# Mutations in a nanobody designed against ribosomal protein uL6

The target is bacterial large ribosomal subunit protein uL6.

Target sequence: MSRIGKKPITIPTGVEVTITGHSVAIKGPKGTLRREFPAEVKIAKEKDHLVCSIPPESDKAVRAKFGLVRSLLNNMVIGVTKGFTRELEVVGLGYKVKAEGPKVTFNIGYSHPVVFEPPKEVSLKVEPGAKQPGGLDVAARVIVTGIDKQMVGQVAADIRAIKPPCHYKGTGIRYAGEQVRIKEGKKLAA

Starting nanobody, numbered sequentially: QVQLQESGGGLVQAGGSLRLSCAASGSISSFRRMGWYRQAPGKQRELVAHSKFPGILKYADSVKGRFTISRDNAKNTVYLQMNSLKPEDTAVYYCNAATYPTGGRSKDYWGQGTQVTVSS

The predicted pose of the binder on its target:
Amino acid sequence: MSRIGKKPITIPTGVEVTITGHSVAIKGPKGTLRREFPAEVKIAKEKDHLVCSIPPESDKAVRAKFGLVRSLLNNMVIGVTKGFTRELEVVGLGYKVKAEGPKVTFNIGYSHPVVFEPPKEVSLKVEPGAKQPGGLDVAARVIVTGIDKQMVGQVAADIRAIKPPCHYKGTGIRYAGEQVRIKEGKKLAA
Amino acid sequence: QVQLQESGGGLVQAGGSLRLSCAASGSISSFRRMGWYRQAPGKQRELVAHSKFPGILKYADSVKGRFTISRDNAKNTVYLQMNSLKPEDTAVYYCNAATYPTGGRSKDYWGQGTQVTVSS
């Protein structure tokens, strides 16, 4: 009901959509994604668009599923065409990050290096850090890329969890643009 | 389809050691987390140890210092070295592995379990 009138999802050139029951496969230049969807939401292919519909007198729960299904389908189309990227910043004096094939090695103040190996569907790149006015410098950036938005998100979250930002020093691994609050009574060390 | 196969269980005297292993088979490139749970008769299944990438380890308090979990990602295998075994460690030990989300779904897999019996 609140989603009635939402625009269809455009199927770009080079994208092929296959609907089998409640399963949707979307194939594009970057790969193929498959997902099962709730039965309450009808998904149809109309010429060059994907259209979602629900019964006119659907309850609140079904209407929420309607919006979710459209969002997930749109993300699948974006994923197989453009892909998804999440950027992490490694912040700390003397911290080092290097790529070794598909793996990334973090030397970030632990007694031993930490090696992260992503699932094959996700790639990692390590890029140089940057100076930051008024704050700690970024020692390195880790770029997480893949076609499955949730998988990219989970991999990025797992990398951040290796050393979450310290609320006193501000060091650790954070998302690009993440605001790390520094608690009163502590000063950042140079 | 993923299957987990435990091995290395058995009967051992108190103070002894056992090494459990669990190999994953199937078409999965990597697991996000692998670990061990155990269930003694009349008790609920409890976490013993898990290894979450990258080398983040968690142990139950009752086994800390005595058990060591390790993981071979190339073989999709997780190990549990159990030292200084006590009768209280007697249980069925289950291997557990969790995947990254694919198509919005993360999956947990469980082995059939291996019996560990520690006699006094």

All structures, and all verdicts on whether binding rises, falls or holds, are computed rather than measured.

## Trial 1: Tyr100Ser

The modeled complex suggests that Tyr100Ser greatly loosens binding relative to the parent, here the starting design. In the binder's CDR3, Tyr100 rests against target Pro119, Met151, Gln154 and Val155 and hydrogen-bonds to Asp158. Serine is probably too short to fill this largely nonpolar site, and the variant cannot be placed reliably.

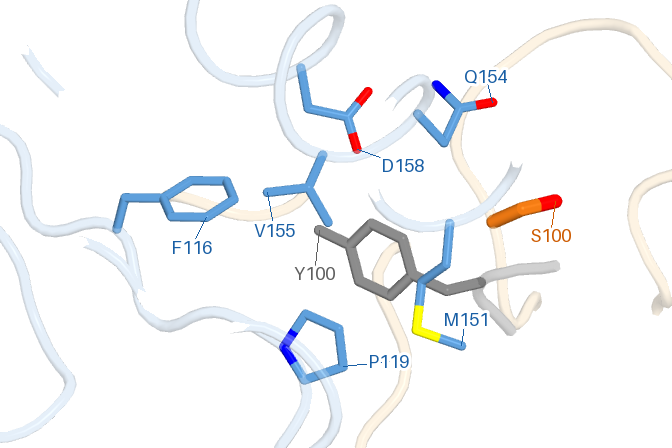
Tyr100Ser overlaid on the parent's pose, with the old side chain gray, the new one orange, and target residues including Met151 and Asp158 blue. Here and below, any dashes link polar atoms that lie close in one sampled model; the text follows the consensus of the predictions, so the two can differ.

## Trial 2: Tyr100Val

With Tyr100Val, binding is expected to fall far below the parent's. No dependable binding geometry emerges. Valine is nonpolar, but likely lacks the reach to span target Pro119 and Met151.

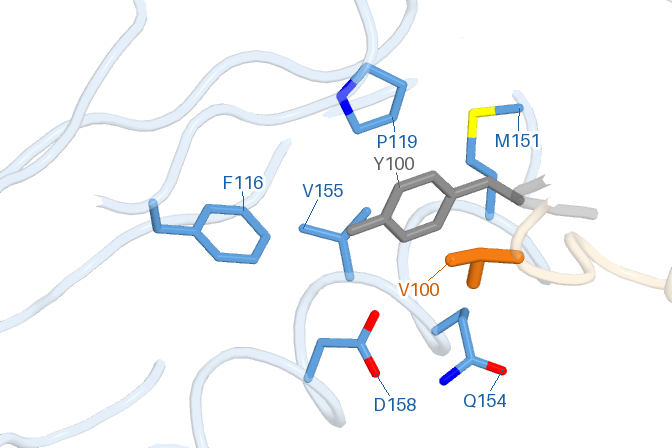
Tyr100Val overlaid on the parent's pose near target Pro119, Met151 and Val155.

## Trial 3: Tyr100Thr

For Tyr100Thr, predicted binding worsens sharply, and the pose is again uncertain. Threonine's hydroxyl sits close to the backbone and apparently cannot substitute for one carried on a ring.

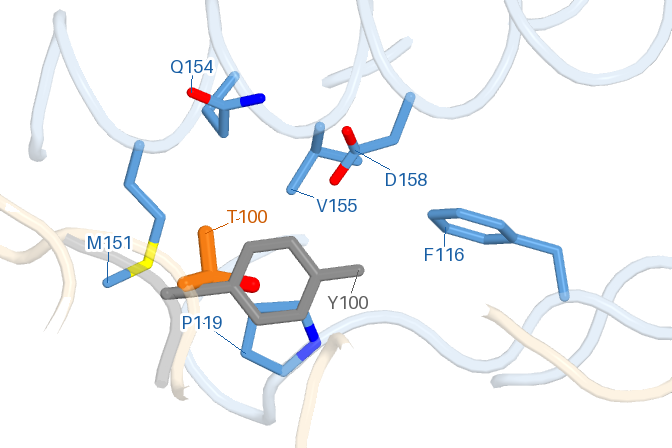
Tyr100Thr near target Met151, Val155 and Asp158.

## Trial 4: Tyr100Phe + Arg105Met

Modeling suggests that Tyr100Phe + Arg105Met loosens binding. Phenylalanine preserves the ring's contacts but cannot hydrogen-bond to target Asp158, while CDR3 position 105 makes no consistent contact as either residue. The missing hydroxyl may explain the decline, although the mutations are not tested separately.

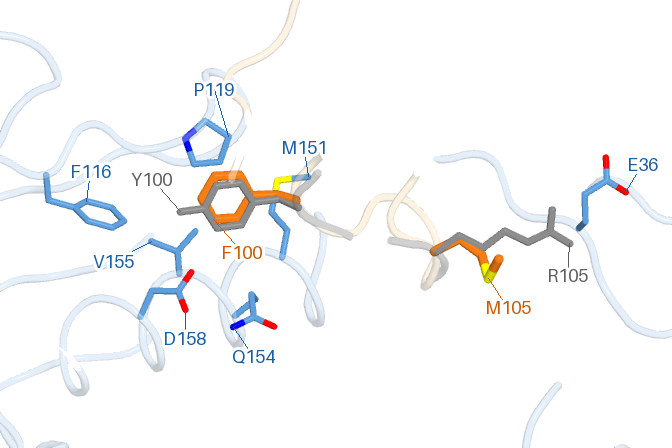
Tyr100Phe + Arg105Met, with target Glu36, Met151 and Asp158.

## Trial 5: Tyr100Gln

Tyr100Gln is expected to reduce binding substantially. Glutamine can form hydrogen bonds but offers target Pro119 and Val155 no broad nonpolar face, which may be why no trustworthy pose is found.

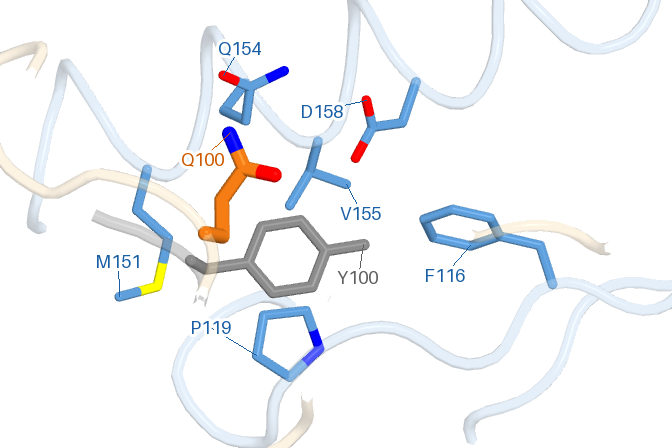
Tyr100Gln overlaid on the parent's pose near target Pro119, Val155 and Asp158.

## Trial 6: Tyr100Glu

For Tyr100Glu, computed binding is much weaker, and the placement is unresolved. Besides removing the ring, glutamate would bring an unfavorable negative charge toward target Asp158.

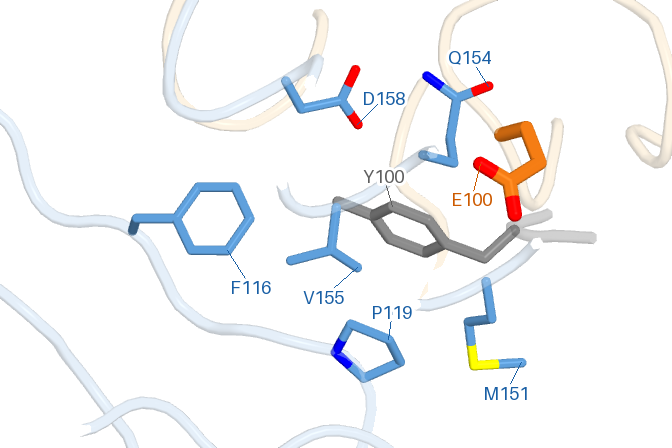
Tyr100Glu overlaid on the parent's pose near target Gln154 and Asp158.

## Trial 7: Ser29Tyr + Arg32Tyr + Tyr100Met

The model suggests that Ser29Tyr + Arg32Tyr + Tyr100Met greatly loosens binding. In the parent's CDR1, Ser29 touches target Lys120, while Arg32 lies against Gln154 and forms a salt bridge with Asp158. The variant gives up both that charge pair and the ring at 100. Its pose is unreliable, and no single mutation can be blamed.

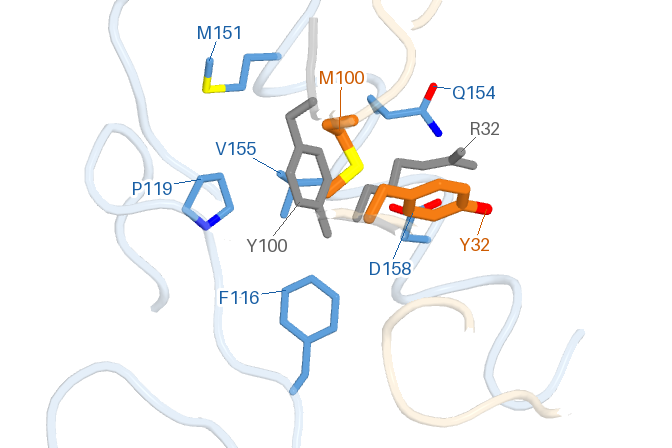
Arg32Tyr and Tyr100Met overlaid on the parent's pose near target Met151, Gln154 and Asp158.

## Trial 8: Tyr100Leu

With Tyr100Leu, binding is expected to drop steeply, and no convincing pose forms. Nonpolar bulk alone seems insufficient. Only phenylalanine has preserved the pose in tyrosine's place, suggesting that the site needs a flat aromatic ring. The starting design remains the parent.

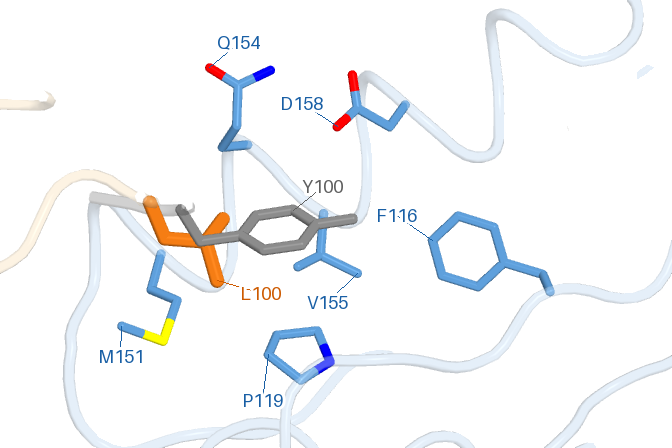
Tyr100Leu near target Pro119, Met151 and Val155.

## Trial 9: Ser30Leu

For Ser30Leu, predicted binding improves. In CDR1, Ser30 only grazes target Pro118 and Pro119, whereas leucine settles against Glu117, plausibly covering the nonpolar part of that residue. Binder Arg32 loses some close contact with Asp158, but the variant becomes the parent.

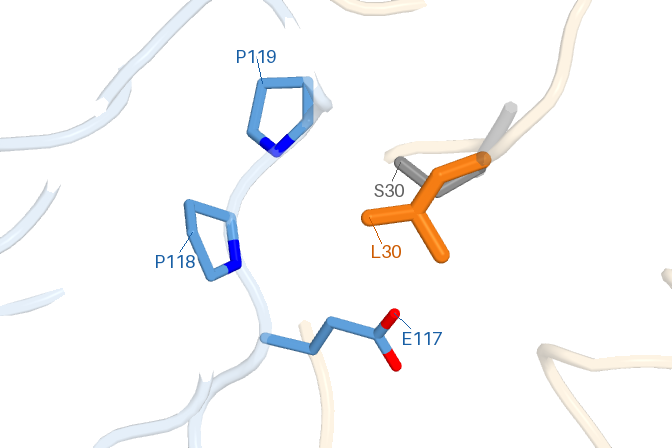
Ser30Leu beside target Glu117, Pro118 and Pro119.

## Trial 10: Leu30Tyr

The modeled complex suggests that Leu30Tyr loosens binding. Tyrosine trades the contact with target Glu117 for one with Pro119. Binder Tyr100 regains its hydrogen bond to Asp158, absent from this parent, without offsetting the loss. Leucine seems to fit this loop better than either serine or a large ring, and it stays.

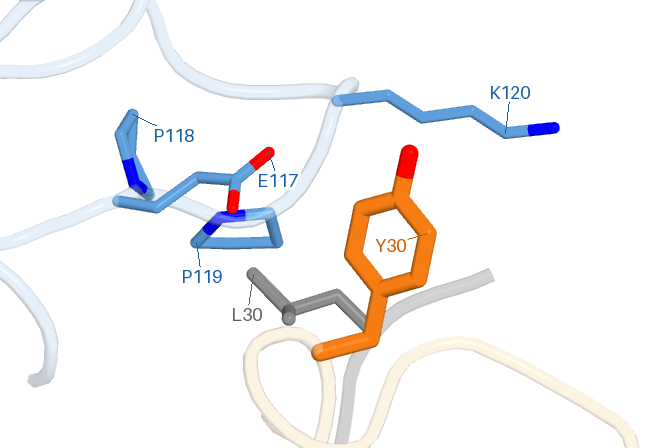
Leu30Tyr beside target Glu117 and Pro119.

## Trial 11: Phe53Asn

Phe53Asn is expected to strengthen binding. In CDR2, phenylalanine contacts target Phe116, Asp158 and Ile162. Asparagine keeps only Phe116 among these but hydrogen-bonds to the backbone of Glu117. Satisfying a backbone polar group may be worth more here than broad contact. Asn53 is carried forward.

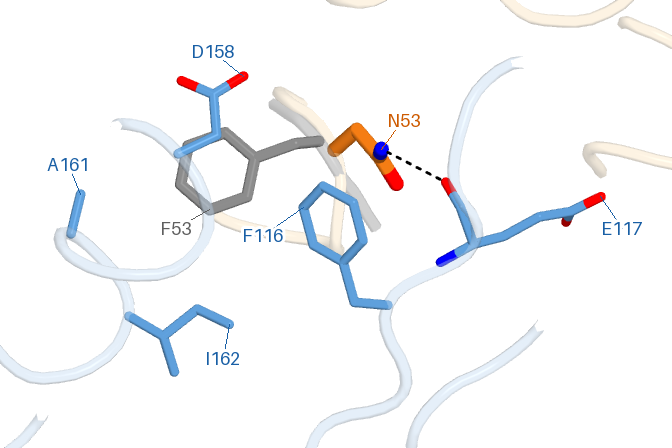
Phe53Asn near target Phe116, Glu117, Asp158 and Ile162.

## Trial 12: Pro54Ala + Gly103Leu

For Pro54Ala + Gly103Leu, computed binding improves. In CDR2, Ala54 gives up target Val114 but keeps Phe116 and Ile162. In CDR3, Leu103 retains glycine's backbone hydrogen bonds to target Arg35 and Asp148, and its side chain nestles against those residues, Leu33 and Met76. Binder Ile56 also meets Ile162, and binder Arg105 comes against target Arg35 despite their like charges.

Filling the partly nonpolar patch at 103 is a plausible source of the gain, though neither mutation is isolated. Both enter the parent.

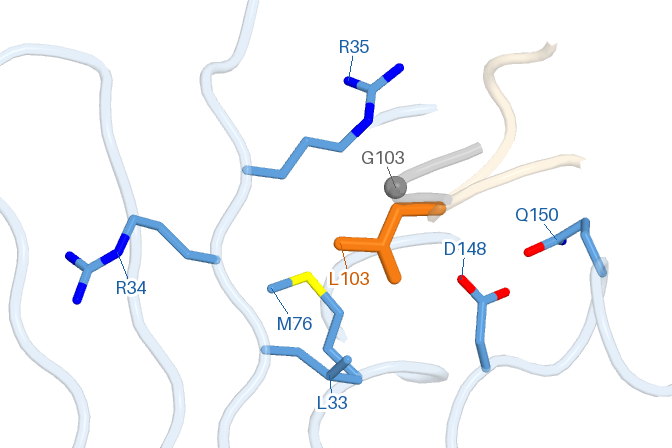
Gly103Leu among target Leu33, Arg35, Met76 and Asp148.

## Trial 13: Lys52Ile + Gly55Leu + Ile56Pro

Modeling suggests that Lys52Ile + Gly55Leu + Ile56Pro, all in CDR2, tightens binding. Neither Lys52 nor Gly55 engages the target consistently. Now Ile52 brushes target Asp158, and Leu55 lies against Asp158 and Ala161. Pro56 keeps isoleucine's contact with Ile162 but not Ala161. Elsewhere, binder Leu30 loses Pro118 and Tyr100 loses Gln154.

Better coverage of the target helix and a stiffer loop could both contribute. All three mutations are carried forward.

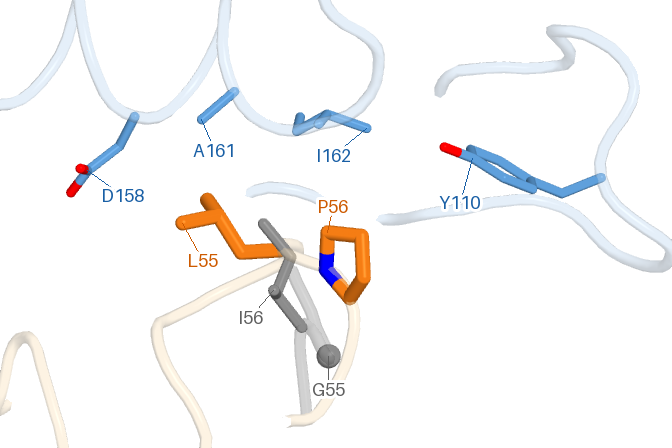
Gly55Leu and Ile56Pro near target Asp158, Ala161 and Ile162.

## Trial 14: Gly104Pro

With Gly104Pro, binding is expected to decrease greatly. This CDR3 position swaps a faint contact with target Gln150 for one with Glu36. In CDR2, Ile52 moves closer to target Asp158, but Leu55 loses it, and Ala54 loses Phe116 and Ile162. The local contacts explain little; the backbone may need glycine's freedom for both loops to seat. The parent is retained.

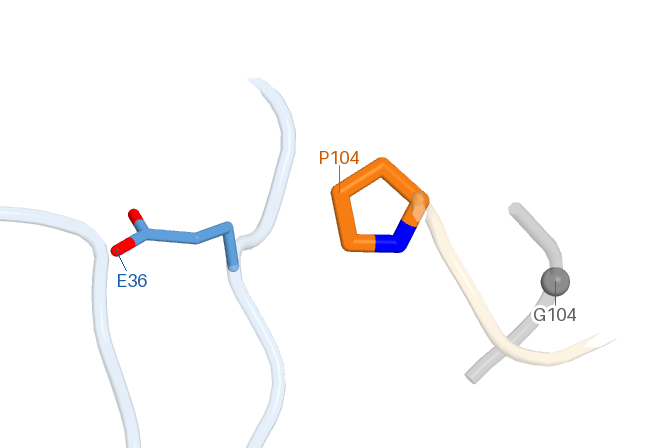
Gly104Pro near target Glu36, with the parent overlaid on the variant's pose.

## Trial 15: Arg32Ser + Thr102Val + Gly104Asp

For Arg32Ser + Thr102Val + Gly104Asp, predicted binding worsens markedly. Ser32 replaces the salt bridge to target Asp158 with a hydrogen bond and loses Gln154. In CDR3, Val102 loses threonine's light contacts with Asp148 and Met151, and Asp104 no longer grazes Gln150.

Binder Ser29, Ile52 and Leu55 gain contacts with Glu117, Asp158 and Val114, respectively, but Leu30 leaves Glu117 and Ala54 leaves Phe116 and Ile162. Removing either the arginine or the glycine could account for the decline. The parent stands.

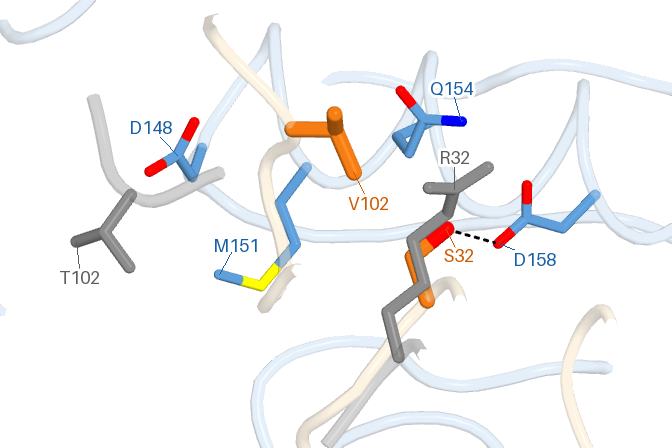
Arg32Ser and Thr102Val near target Asp148, Met151, Gln154 and Asp158.

## What the target wants from a binder

The best design comes from trial 13 and carries Ser30Leu + Lys52Ile + Phe53Asn + Pro54Ala + Gly55Leu + Ile56Pro + Gly103Leu. It has a confidently modeled interface and is predicted to bind far better than the starting design.

Final sequence: QVQLQESGGGLVQAGGSLRLSCAASGSISLFRRMGWYRQAPGKQRELVAHSINALPLKYADSVKGRFTISRDNAKNTVYLQMNSLKPEDTAVYYCNAATYPTLGRSKDYWGQGTQVTVSS

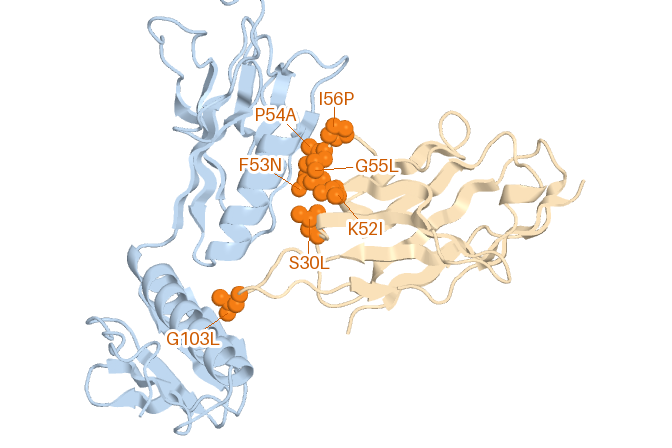
The final complex, with the target pale blue, the binder pale orange, and side chains that differ from the start as orange spheres.

The predictions favor an aromatic anchor at binder position 100, preferably tyrosine, against target Pro119, Met151 and Val155. Its hydrogen bond to Asp158 is absent from the final model, so the ring appears more important. Nearby, binder Pro101 meets Gln150 and Gln154, and Arg32 supplies a positive partner for Asp158.

Around target Glu117, they favor leucine at binder position 30 and asparagine at 53 to bond with the backbone; framework Asn73 adds a hydrogen bond. With less certainty about individual residues, they favor nonpolar side chains at binder positions 52 and 54 to 56, along target Phe116, Asp158, Ala161 and Ile162, and leucine at 103 against Leu33 and Met76.

They disfavor nonaromatic residues at 100, tyrosine at 30 and proline at 104. Replacing Arg32 or putting aspartate at 104 also looks risky, although those mutations appear only in combinations.